A nanobody against HesB, worked design by design

The target is HesB, an Fe-S cluster assembly protein from Propionibacteriales; the sequence shown may be one domain of it. Proteins of this family help build iron-sulfur clusters. The binder is a nanobody of 117 residues. Numbering runs sequentially along each chain as shown.

Target sequence: MLALTENVTEIVKHLTDEVPAVAGIRIATEPDGQSLSVSPADQAAPTDQVIEQDGATVYVDESATALLDDKVLDGGVDAEGNIEFALGQQA

Starting nanobody: EVQLVESGGGLVQPGGSLRLSCAASGGTSSNYIWGWFRQAPGKEREFVAAIFLSFNFAAYADSVKGRFTISADNSKNTAYLQMNSLKPEDTAVYYCAKYRRFYEWDWGQGTLVTVSS

Here is the predicted structure of the unmutated complex.
Amino acid sequence: MLALTENVTEIVKHLTDEVPAVAGIRIATEPDGQSLSVSPADQAAPTDQVIEQDGATVYVDESATALLDDKVLDGGVDAEGNIEFALGQQA
Amino acid sequence: EVQLVESGGGLVQPGGSLRLSCAASGGTSSNYIWGWFRQAPGKEREFVAAIFLSFNFAAYADSVKGRFTISADNSKNTAYLQMNSLKPEDTAVYYCAKYRRFYEWDWGQGTLVTVSS
Repeated sequence: MLALTENVTEIVKHLTDEVPAVAGIRIATEPDGQSLSVSPADQAAPTDQVIEQDGATVYVDESATALLDDKVLDGGVDAEGNIEFALGQQA
Repeated sequence: EVQLVESGGGLVQPGGSLRLSCAASGGTSSNYIWGWFRQAPGKEREFVAAIFLSFNFAAYADSVKGRFTISADNSKNTAYLQMNSLKPEDTAVYYCAKYRRFYEWDWGQGTLVTVSS
């Protein structure tokens, strides 16, 4: 199961608090298998994996579930307020 | 600070359309999150729409889904709200907002939209 850092859970909680129509973020992998497609989401798709951690909700597209099972999602906010995400390996 | 100026409000008949514009100026802002909110007389300000340009994602309040479309032109530092199939209950002052950082938004002064026969 994809693991979430505290950076990610804080980012998601802020987004959902500030924009009422957003319920969380949704993750899919790009066709190359090395990049994420990450976006805000207003609901889960019927076949999404739903991860709830520390008040943050993350949806994982069915096509990406197995690829992300051993990964950790990290993130950050730069000085200009831009939100970025990155994958790492679970220990 | 970023200054936001709304335009395009006015009086329109039910079933009509309006396009609101919001131009940002007077500062530097690299984030790409815009919002539209509205406040009807005697009511609290409510969320209408937001666009997350970096993610090509837009979200809408249930009351406007299918009728309103938010968009933005990053090169003009401008956001838009296309409002179709307007109803009397859409009457409100419409506010543009631009995200600066967590819990901090820049707000416009608002533009009045009146939907009436």

The site on the target combines a helix face (E10, I11, H14, L15), a loop (D17 to V22), and strands that supply V38, S39, P40, V77 and I83. It is largely greasy, with acidic D17 and E18 at one edge. In the starting nanobody, F47 and F52 cover target V19 and its neighbors, F55 and F57 meet the strand around target P40, and F102, Y103 and W105 of CDR3 lie along the helix and the acidic loop. Every structure, contact and outcome below is computed, and none should be taken as a laboratory finding.

The starting nanobody is the first incumbent. True or false: compared with it, R101I/F102Y changes binding to the target very little? Both positions are in CDR3. R101 makes only slight contact with target E18, while F102 lies against target I11, H14 and V77.

Result: False; binding is predicted to improve, and this design becomes the incumbent. I101 now reaches target I11, H14, L15, V77 and I83, and Y102 keeps H14 and V77, though binder Y103 loses its contacts with H14 and D17. A greasy side chain probably suits this patch better than a charged one, but the two swaps are not separated.

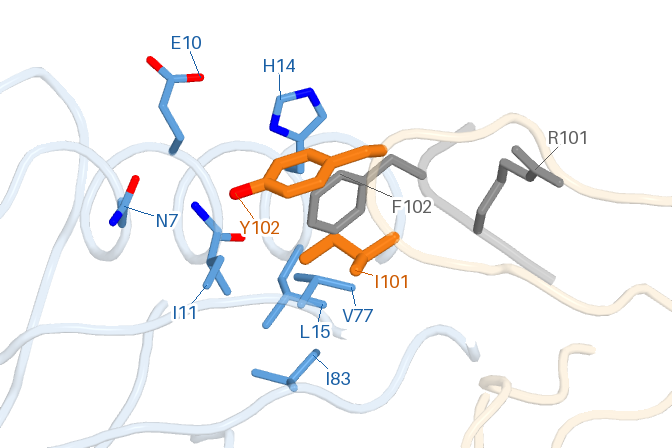
Close-up of R101I/F102Y with target N7, E10, I11, H14, L15, V77 and I83; the old side chains are gray, the new ones orange and the target's residues blue. Each close-up shows one of several predicted models, with close polar atoms joined by dashes; a bond that most other predictions lack is treated as absent in the text.

Would the A50V/Y99S/W105Y variant be preferred over the incumbent for engaging the target? A50, in CDR2, just grazes target V19. In CDR3, Y99 rests on target E18, and W105 both touches E18 and hydrogen-bonds to it.

Result: No; the incumbent is predicted to bind far better. The model finds no reliable placement for this design, so there are no new contacts to compare. Serine is much smaller than tyrosine and may leave E18 less covered, but any of the three swaps could be responsible.

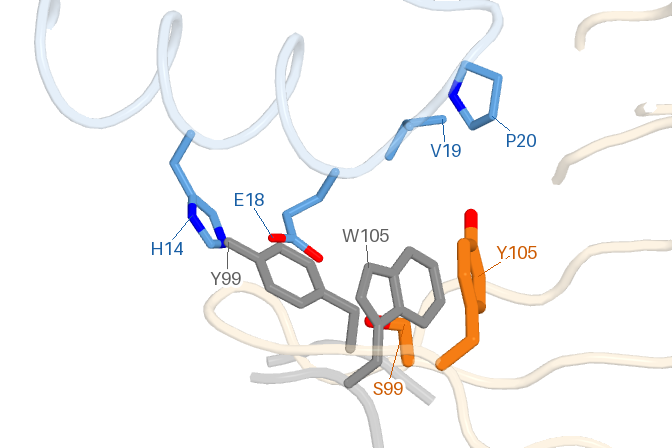
Close-up of Y99S and W105Y with target H14, E18, V19 and P20.

Would S29N/A59I/Y102S make the binder better? S29 in CDR1 hydrogen-bonds to the backbone of target E80, A59 in CDR2 sits against target A21, and Y102 in CDR3 covers target H14 and V77.

Result: Probably not; it looks far worse in the prediction, again without a dependable pose. Serine at 102 has no ring to lay over H14 and V77, a plausible part of the loss, though the other two swaps may share it.

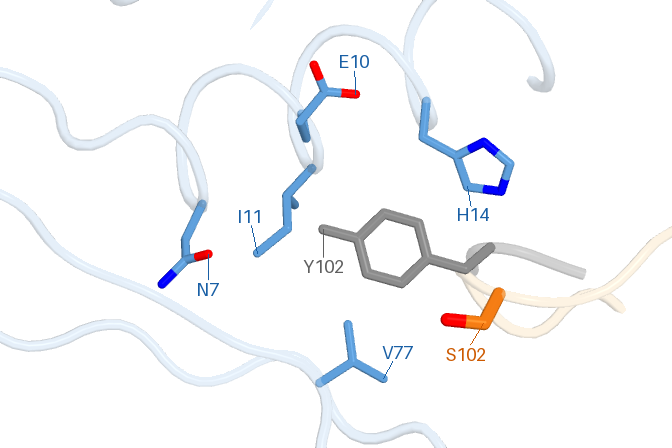
Close-up of Y102S with target N7, E10, I11, H14 and V77.

Does N31Y/F57Y compromise binding relative to the incumbent? N31 in CDR1 touches target N82 and hydrogen-bonds to it. F57 in CDR2 lies on target P40 and A41.

Result: No, it is predicted to match the incumbent, which stays in place. Y31 still touches N82 but loses the hydrogen bond, while Y57 keeps P40 and A41 and adds a hydrogen bond to the backbone of D42. The loss and the gain may roughly cancel.

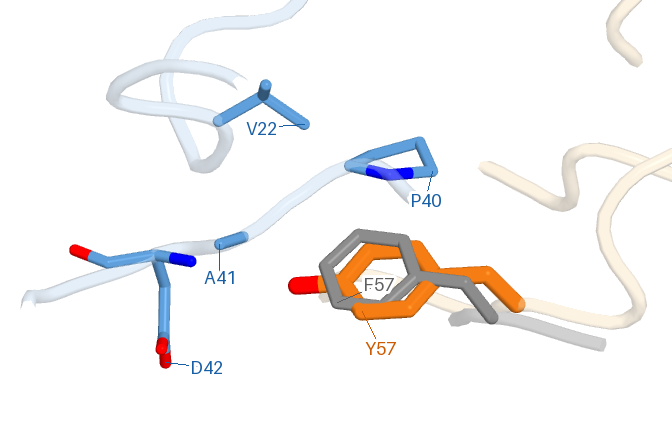
Close-up of F57Y with target V22, P40, A41 and D42.

Would swapping the incumbent for the N31Y/F52Y variant improve the predicted hit? N31 has the same two interactions with target N82. F52 in CDR2 fills a greasy spot formed by target L15, V19, V22 and P40.

Result: No, a setback in predicted binding. Y52 keeps V19, V22 and P40 but loses L15, Y31 finds no steady partner, and binder F57 lets go of A41. The added hydroxyl may be unwelcome in so greasy a spot, although N31Y could also contribute.

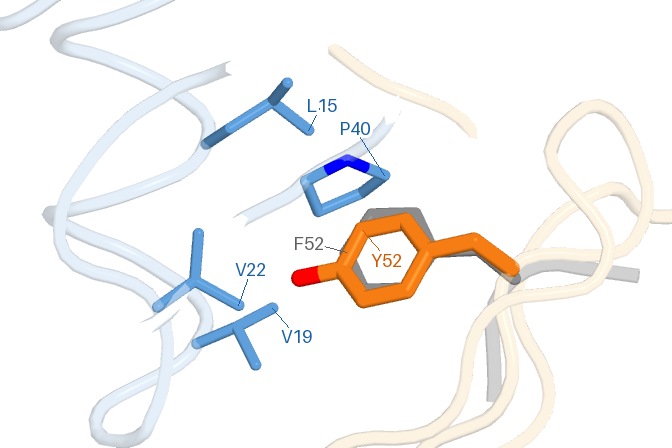
Close-up of F52Y with target L15, V19, V22 and P40.

True or false: compared with the incumbent, F55Q/Y99K changes binding very little? F55 in CDR2 nestles among target V38, S39, P40 and I83, and Y99 rests on target E18.

Result: False; binding is predicted to deteriorate badly, and no trustworthy pose emerges. Polar glutamine is a poor match for the greasy surroundings of F55. Lysine's charge is opposite to that of E18, yet it doesn't rescue the pair.

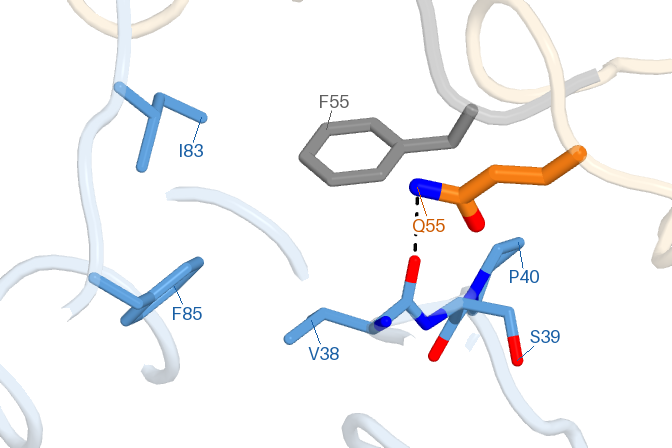
Close-up of F55Q with target V38, S39, P40, I83 and F85.

Would the F55Y/Y99E variant be preferred over the incumbent? The same two binder residues change, from the same starting contacts: F55 against target V38, S39, P40 and I83, and Y99 on target E18.

Result: No, the incumbent is predicted to bind better. Y55 keeps all its partners but I83. E99 gains a hydrogen bond to H14 but sits close to E18, and binder I101 loses I11 and L15. Two negative charges side by side probably repel, which may explain part of the drop.

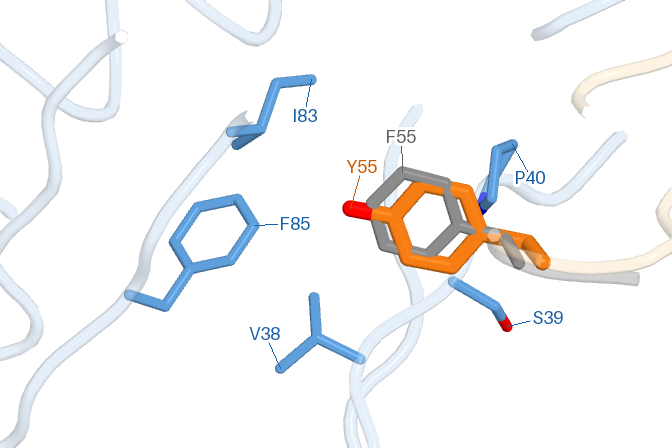
Close-up of F55Y with target V38, S39, P40, I83 and F85.

Would Y32N/F52V make the binder better? Y32 in CDR1 has no steady contact with the target, while F52 covers target L15, V19, V22 and P40.

Result: Probably not; it looks far worse in the prediction, with no pose to rely on. Valine is greasy but smaller than phenylalanine, so it may fill the spot poorly. The part played by Y32N is unknown.

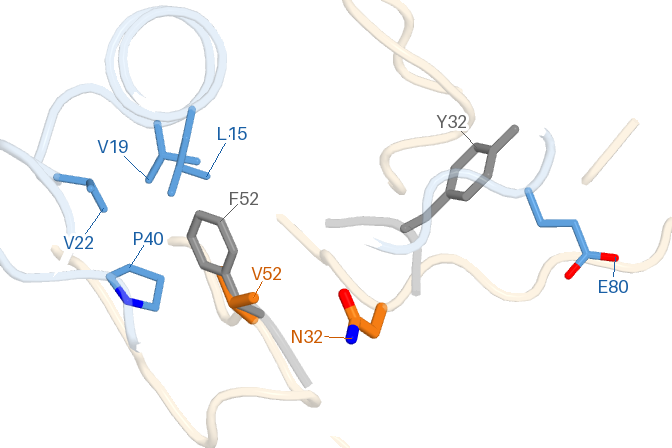
Close-up of Y32N and F52V with target L15, V19, V22, P40 and E80.

Does I33T/F57Y/Y99R compromise binding relative to the incumbent? I33 in CDR1 only brushes target L15, F57 lies on target P40 and A41, and Y99 rests on target E18.

Result: No, it is a predicted improvement, and this design is the new incumbent. R99 forms a salt bridge with D17, hydrogen-bonds to the D17 backbone and touches H14. Binder R45 also pairs with E18, while W105 loses its hydrogen bond there. Y57 keeps only P40, and T33 touches nothing steadily. Positive charge beside an acidic loop is the likeliest benefit, though the swaps arrive together.

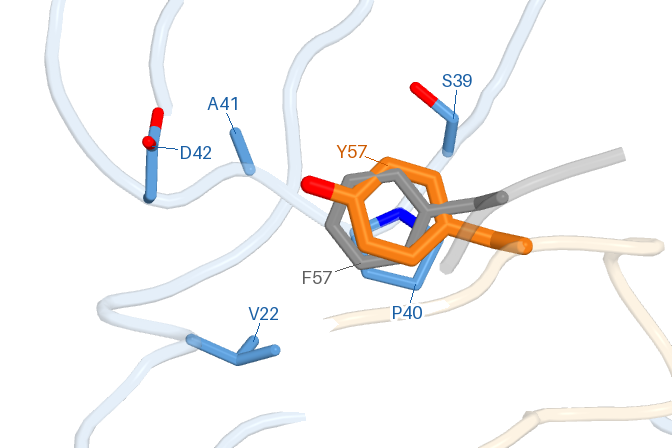
Close-up of F57Y with target V22, S39, P40, A41 and D42.

Would swapping the incumbent for the F55L/A59I/Y102W variant improve the predicted hit? F55 now touches target L15, V38, S39, P40, I83 and F85. A59 makes slight contact with target A21 and V22. Y102 covers target E10, H14 and V77, with a hydrogen bond from its backbone to H14.

Result: No, a severe setback in the prediction, and the pose is lost. Leucine lacks the aromatic ring of phenylalanine and tryptophan is bulkier than tyrosine, so either could disturb the fit; the contacts cannot say which matters.

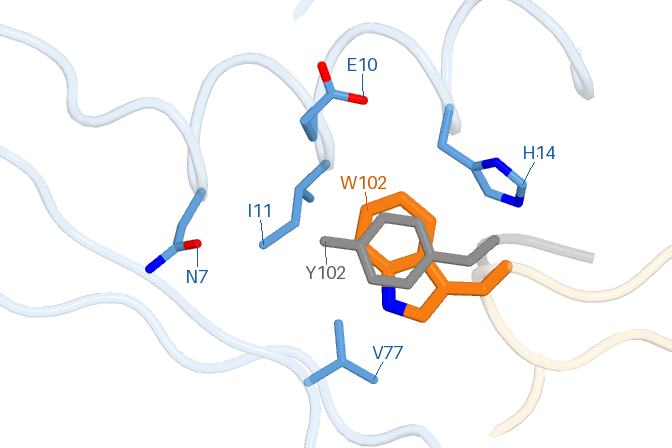
Close-up of Y102W with target N7, E10, I11, H14 and V77.

True or false: compared with the incumbent, Y32F/Y57W/R99Y changes binding very little? Y32 has no steady contact, Y57 sits on target P40, and R99 holds target D17 by a salt bridge and a backbone-directed hydrogen bond while touching H14.

Result: False; binding is predicted to deteriorate. W57 spreads over V22, P40 and A41 and hydrogen-bonds to the P40 backbone, but Y99 moves to E18 and V19, and R45 loses its salt bridge with E18. Tyrosine cannot replace arginine's charge, which may outweigh the wider contact at 57.

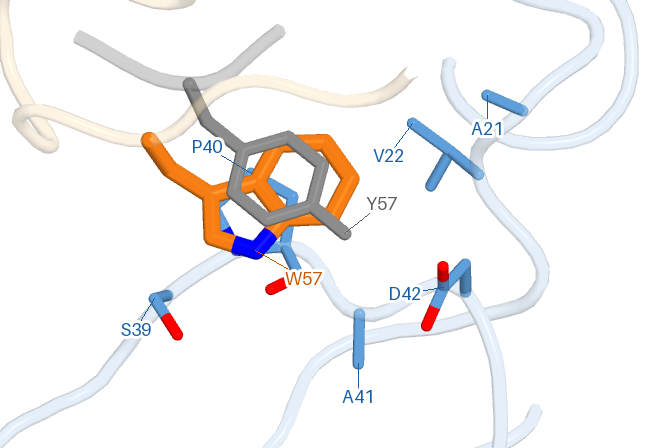
Close-up of Y57W with target A21, V22, S39, P40, A41 and D42.

Would the F55Y/Y57V/A59Q variant be preferred over the incumbent? All three swaps fall in CDR2: F55 among target L15, V38, S39, P40, I83 and F85, Y57 on target P40, and A59 lightly against target A21 and V22.

Result: No, the incumbent is predicted to bind far better, and the variant has no dependable pose. Valine gives up the ring at 57 and glutamine brings polar bulk to 59, but the cause cannot be pinned to one swap.

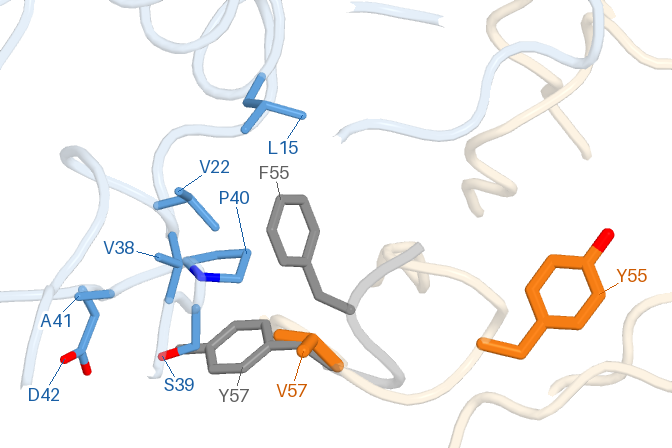
Close-up of F55Y and Y57V, the variant laid onto the earlier design's pose, with target L15, V22, V38, S39, P40, A41 and D42.

Would I101R/Y102F make the binder better? I101 lies against target I11, H14, V77 and I83. Y102 covers target E10, H14 and V77 and keeps its backbone hydrogen bond to H14.

Result: Probably not; it looks far worse in the prediction, and the pose is no longer reliable. Placing arginine's charge among I11, V77 and I83 is the likely problem, though Y102F is not cleared.

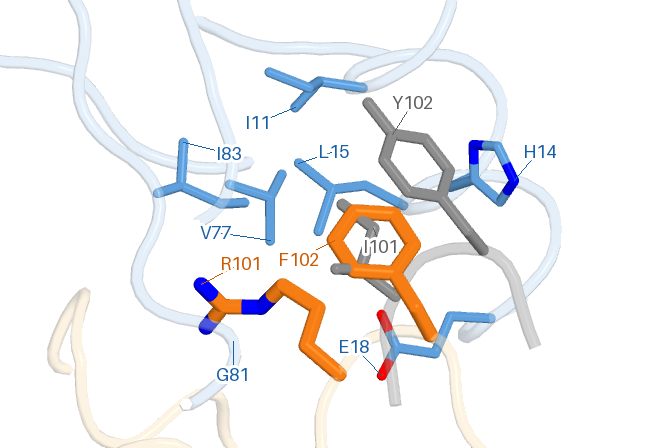
Close-up of I101R and Y102F with target I11, H14, L15, E18, V77, G81 and I83.

Does Y57R/A59F compromise binding relative to the incumbent? Y57 sits on target P40, and A59 has light contact with target A21 and V22.

Result: Yes, the prediction is that it does. Locally the variant gains: R57 hydrogen-bonds to S39 and the P40 backbone, and F59 touches A21, V22, P40, A41 and D42. Elsewhere R45 loses E18, F55 loses L15 and R99 loses its hydrogen bond to the D17 backbone. Bulky F59 may shift the loop at the expense of these better-placed partners.

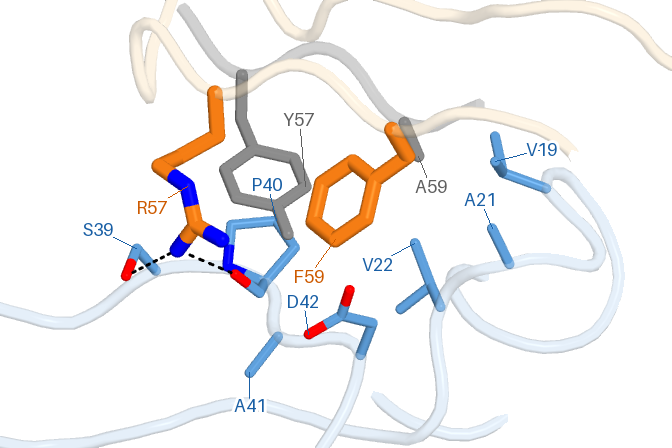
Close-up of Y57R and A59F with target V19, A21, V22, S39, P40, A41 and D42.

Would swapping the incumbent for the N31Y/Y32D variant improve the predicted hit? Both residues are in CDR1, and neither N31 nor Y32 has a steady contact with the target.

Result: Yes, a predicted improvement, and the variant becomes the incumbent. Y31 now lies over E80, G81 and N82, and binder S54 gains hydrogen bonds to N82 and the I83 backbone. D32 touches nothing steadily. Tyrosine's larger surface probably helps at 31, while the contacts leave the role of Y32D unexplained.

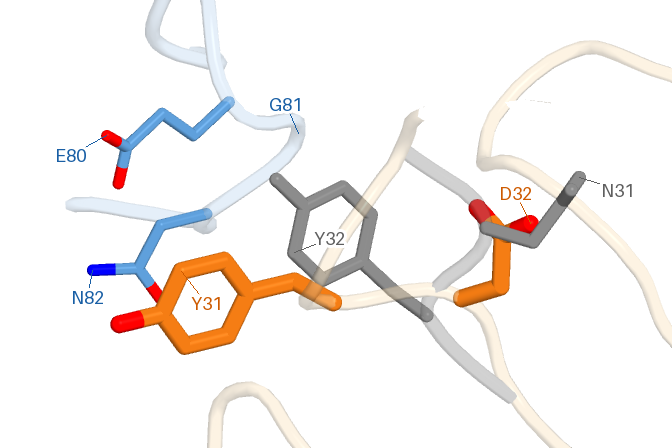
Close-up of N31Y and Y32D, the old binder laid onto the new pose, with target E80, G81 and N82.

True or false: compared with the incumbent, Y31N/Y102P changes binding very little? Y31 covers target E80, G81 and N82. Y102 touches target E10 and V77, with its backbone hydrogen-bonded to H14.

Result: False; binding is predicted to deteriorate, and the incumbent stays. N31 hydrogen-bonds to N82 but no longer covers E80 and G81, while P102 keeps only H14. Both swaps give up an aromatic ring, which probably costs contact surface.

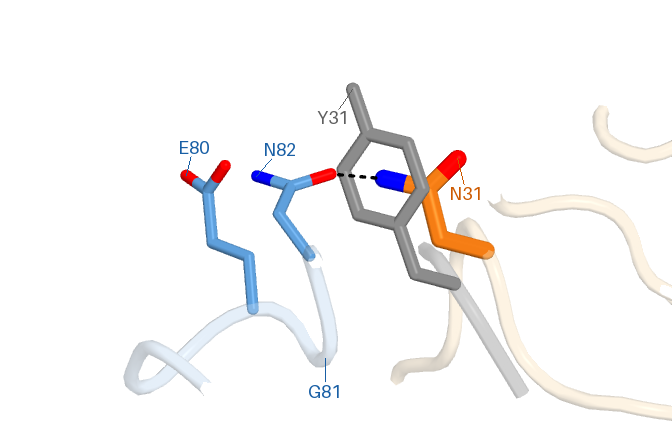
Close-up of Y31N with target E80, G81 and N82.

The best design overall is therefore the N31Y/Y32D variant, which carries seven changes from the start: N31Y, Y32D, I33T, F57Y, Y99R, R101I and F102Y. It is predicted to bind far better than the starting nanobody.

Best nanobody: EVQLVESGGGLVQPGGSLRLSCAASGGTSSYDTWGWFRQAPGKEREFVAAIFLSFNYAAYADSVKGRFTISADNSKNTAYLQMNSLKPEDTAVYYCAKRRIYYEWDWGQGTLVTVSS

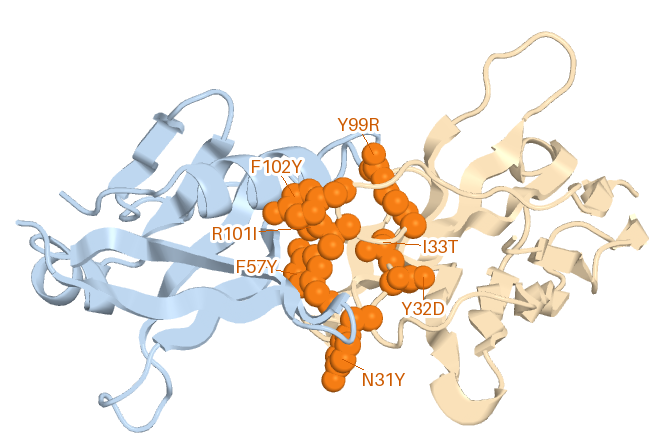
The whole final complex, target pale blue and binder pale orange, with the side chains that differ from the start as orange spheres.

What does this target want from a binder? The predictions favor greasy and aromatic side chains over its center. F52 serves target L15, V19, V22 and P40, and F55 serves the strands from V38 to F85; every replacement tried at either position sits in a losing design. I101 suits target H14, V77 and I83, where arginine fares worse. Y102 is the favored residue beside E10, H14 and V77, since serine, tryptophan, phenylalanine and proline all appear in losing designs.

At the acidic edge, R99 is favored for its pairing with target D17. Glutamate there appears in a losing design, and so does lysine, so charge alone may not be enough. Position 57 accepts phenylalanine or tyrosine against P40, and position 59 seems best left as small alanine. Y31 helps in one setting but not in others, so its value depends on its neighbors.

The things to avoid are polar or charged groups in the greasy center, negative charge near D17 and E18, and bulk at 59. Most swaps were tried in company, so these are leanings of the model, not isolated effects.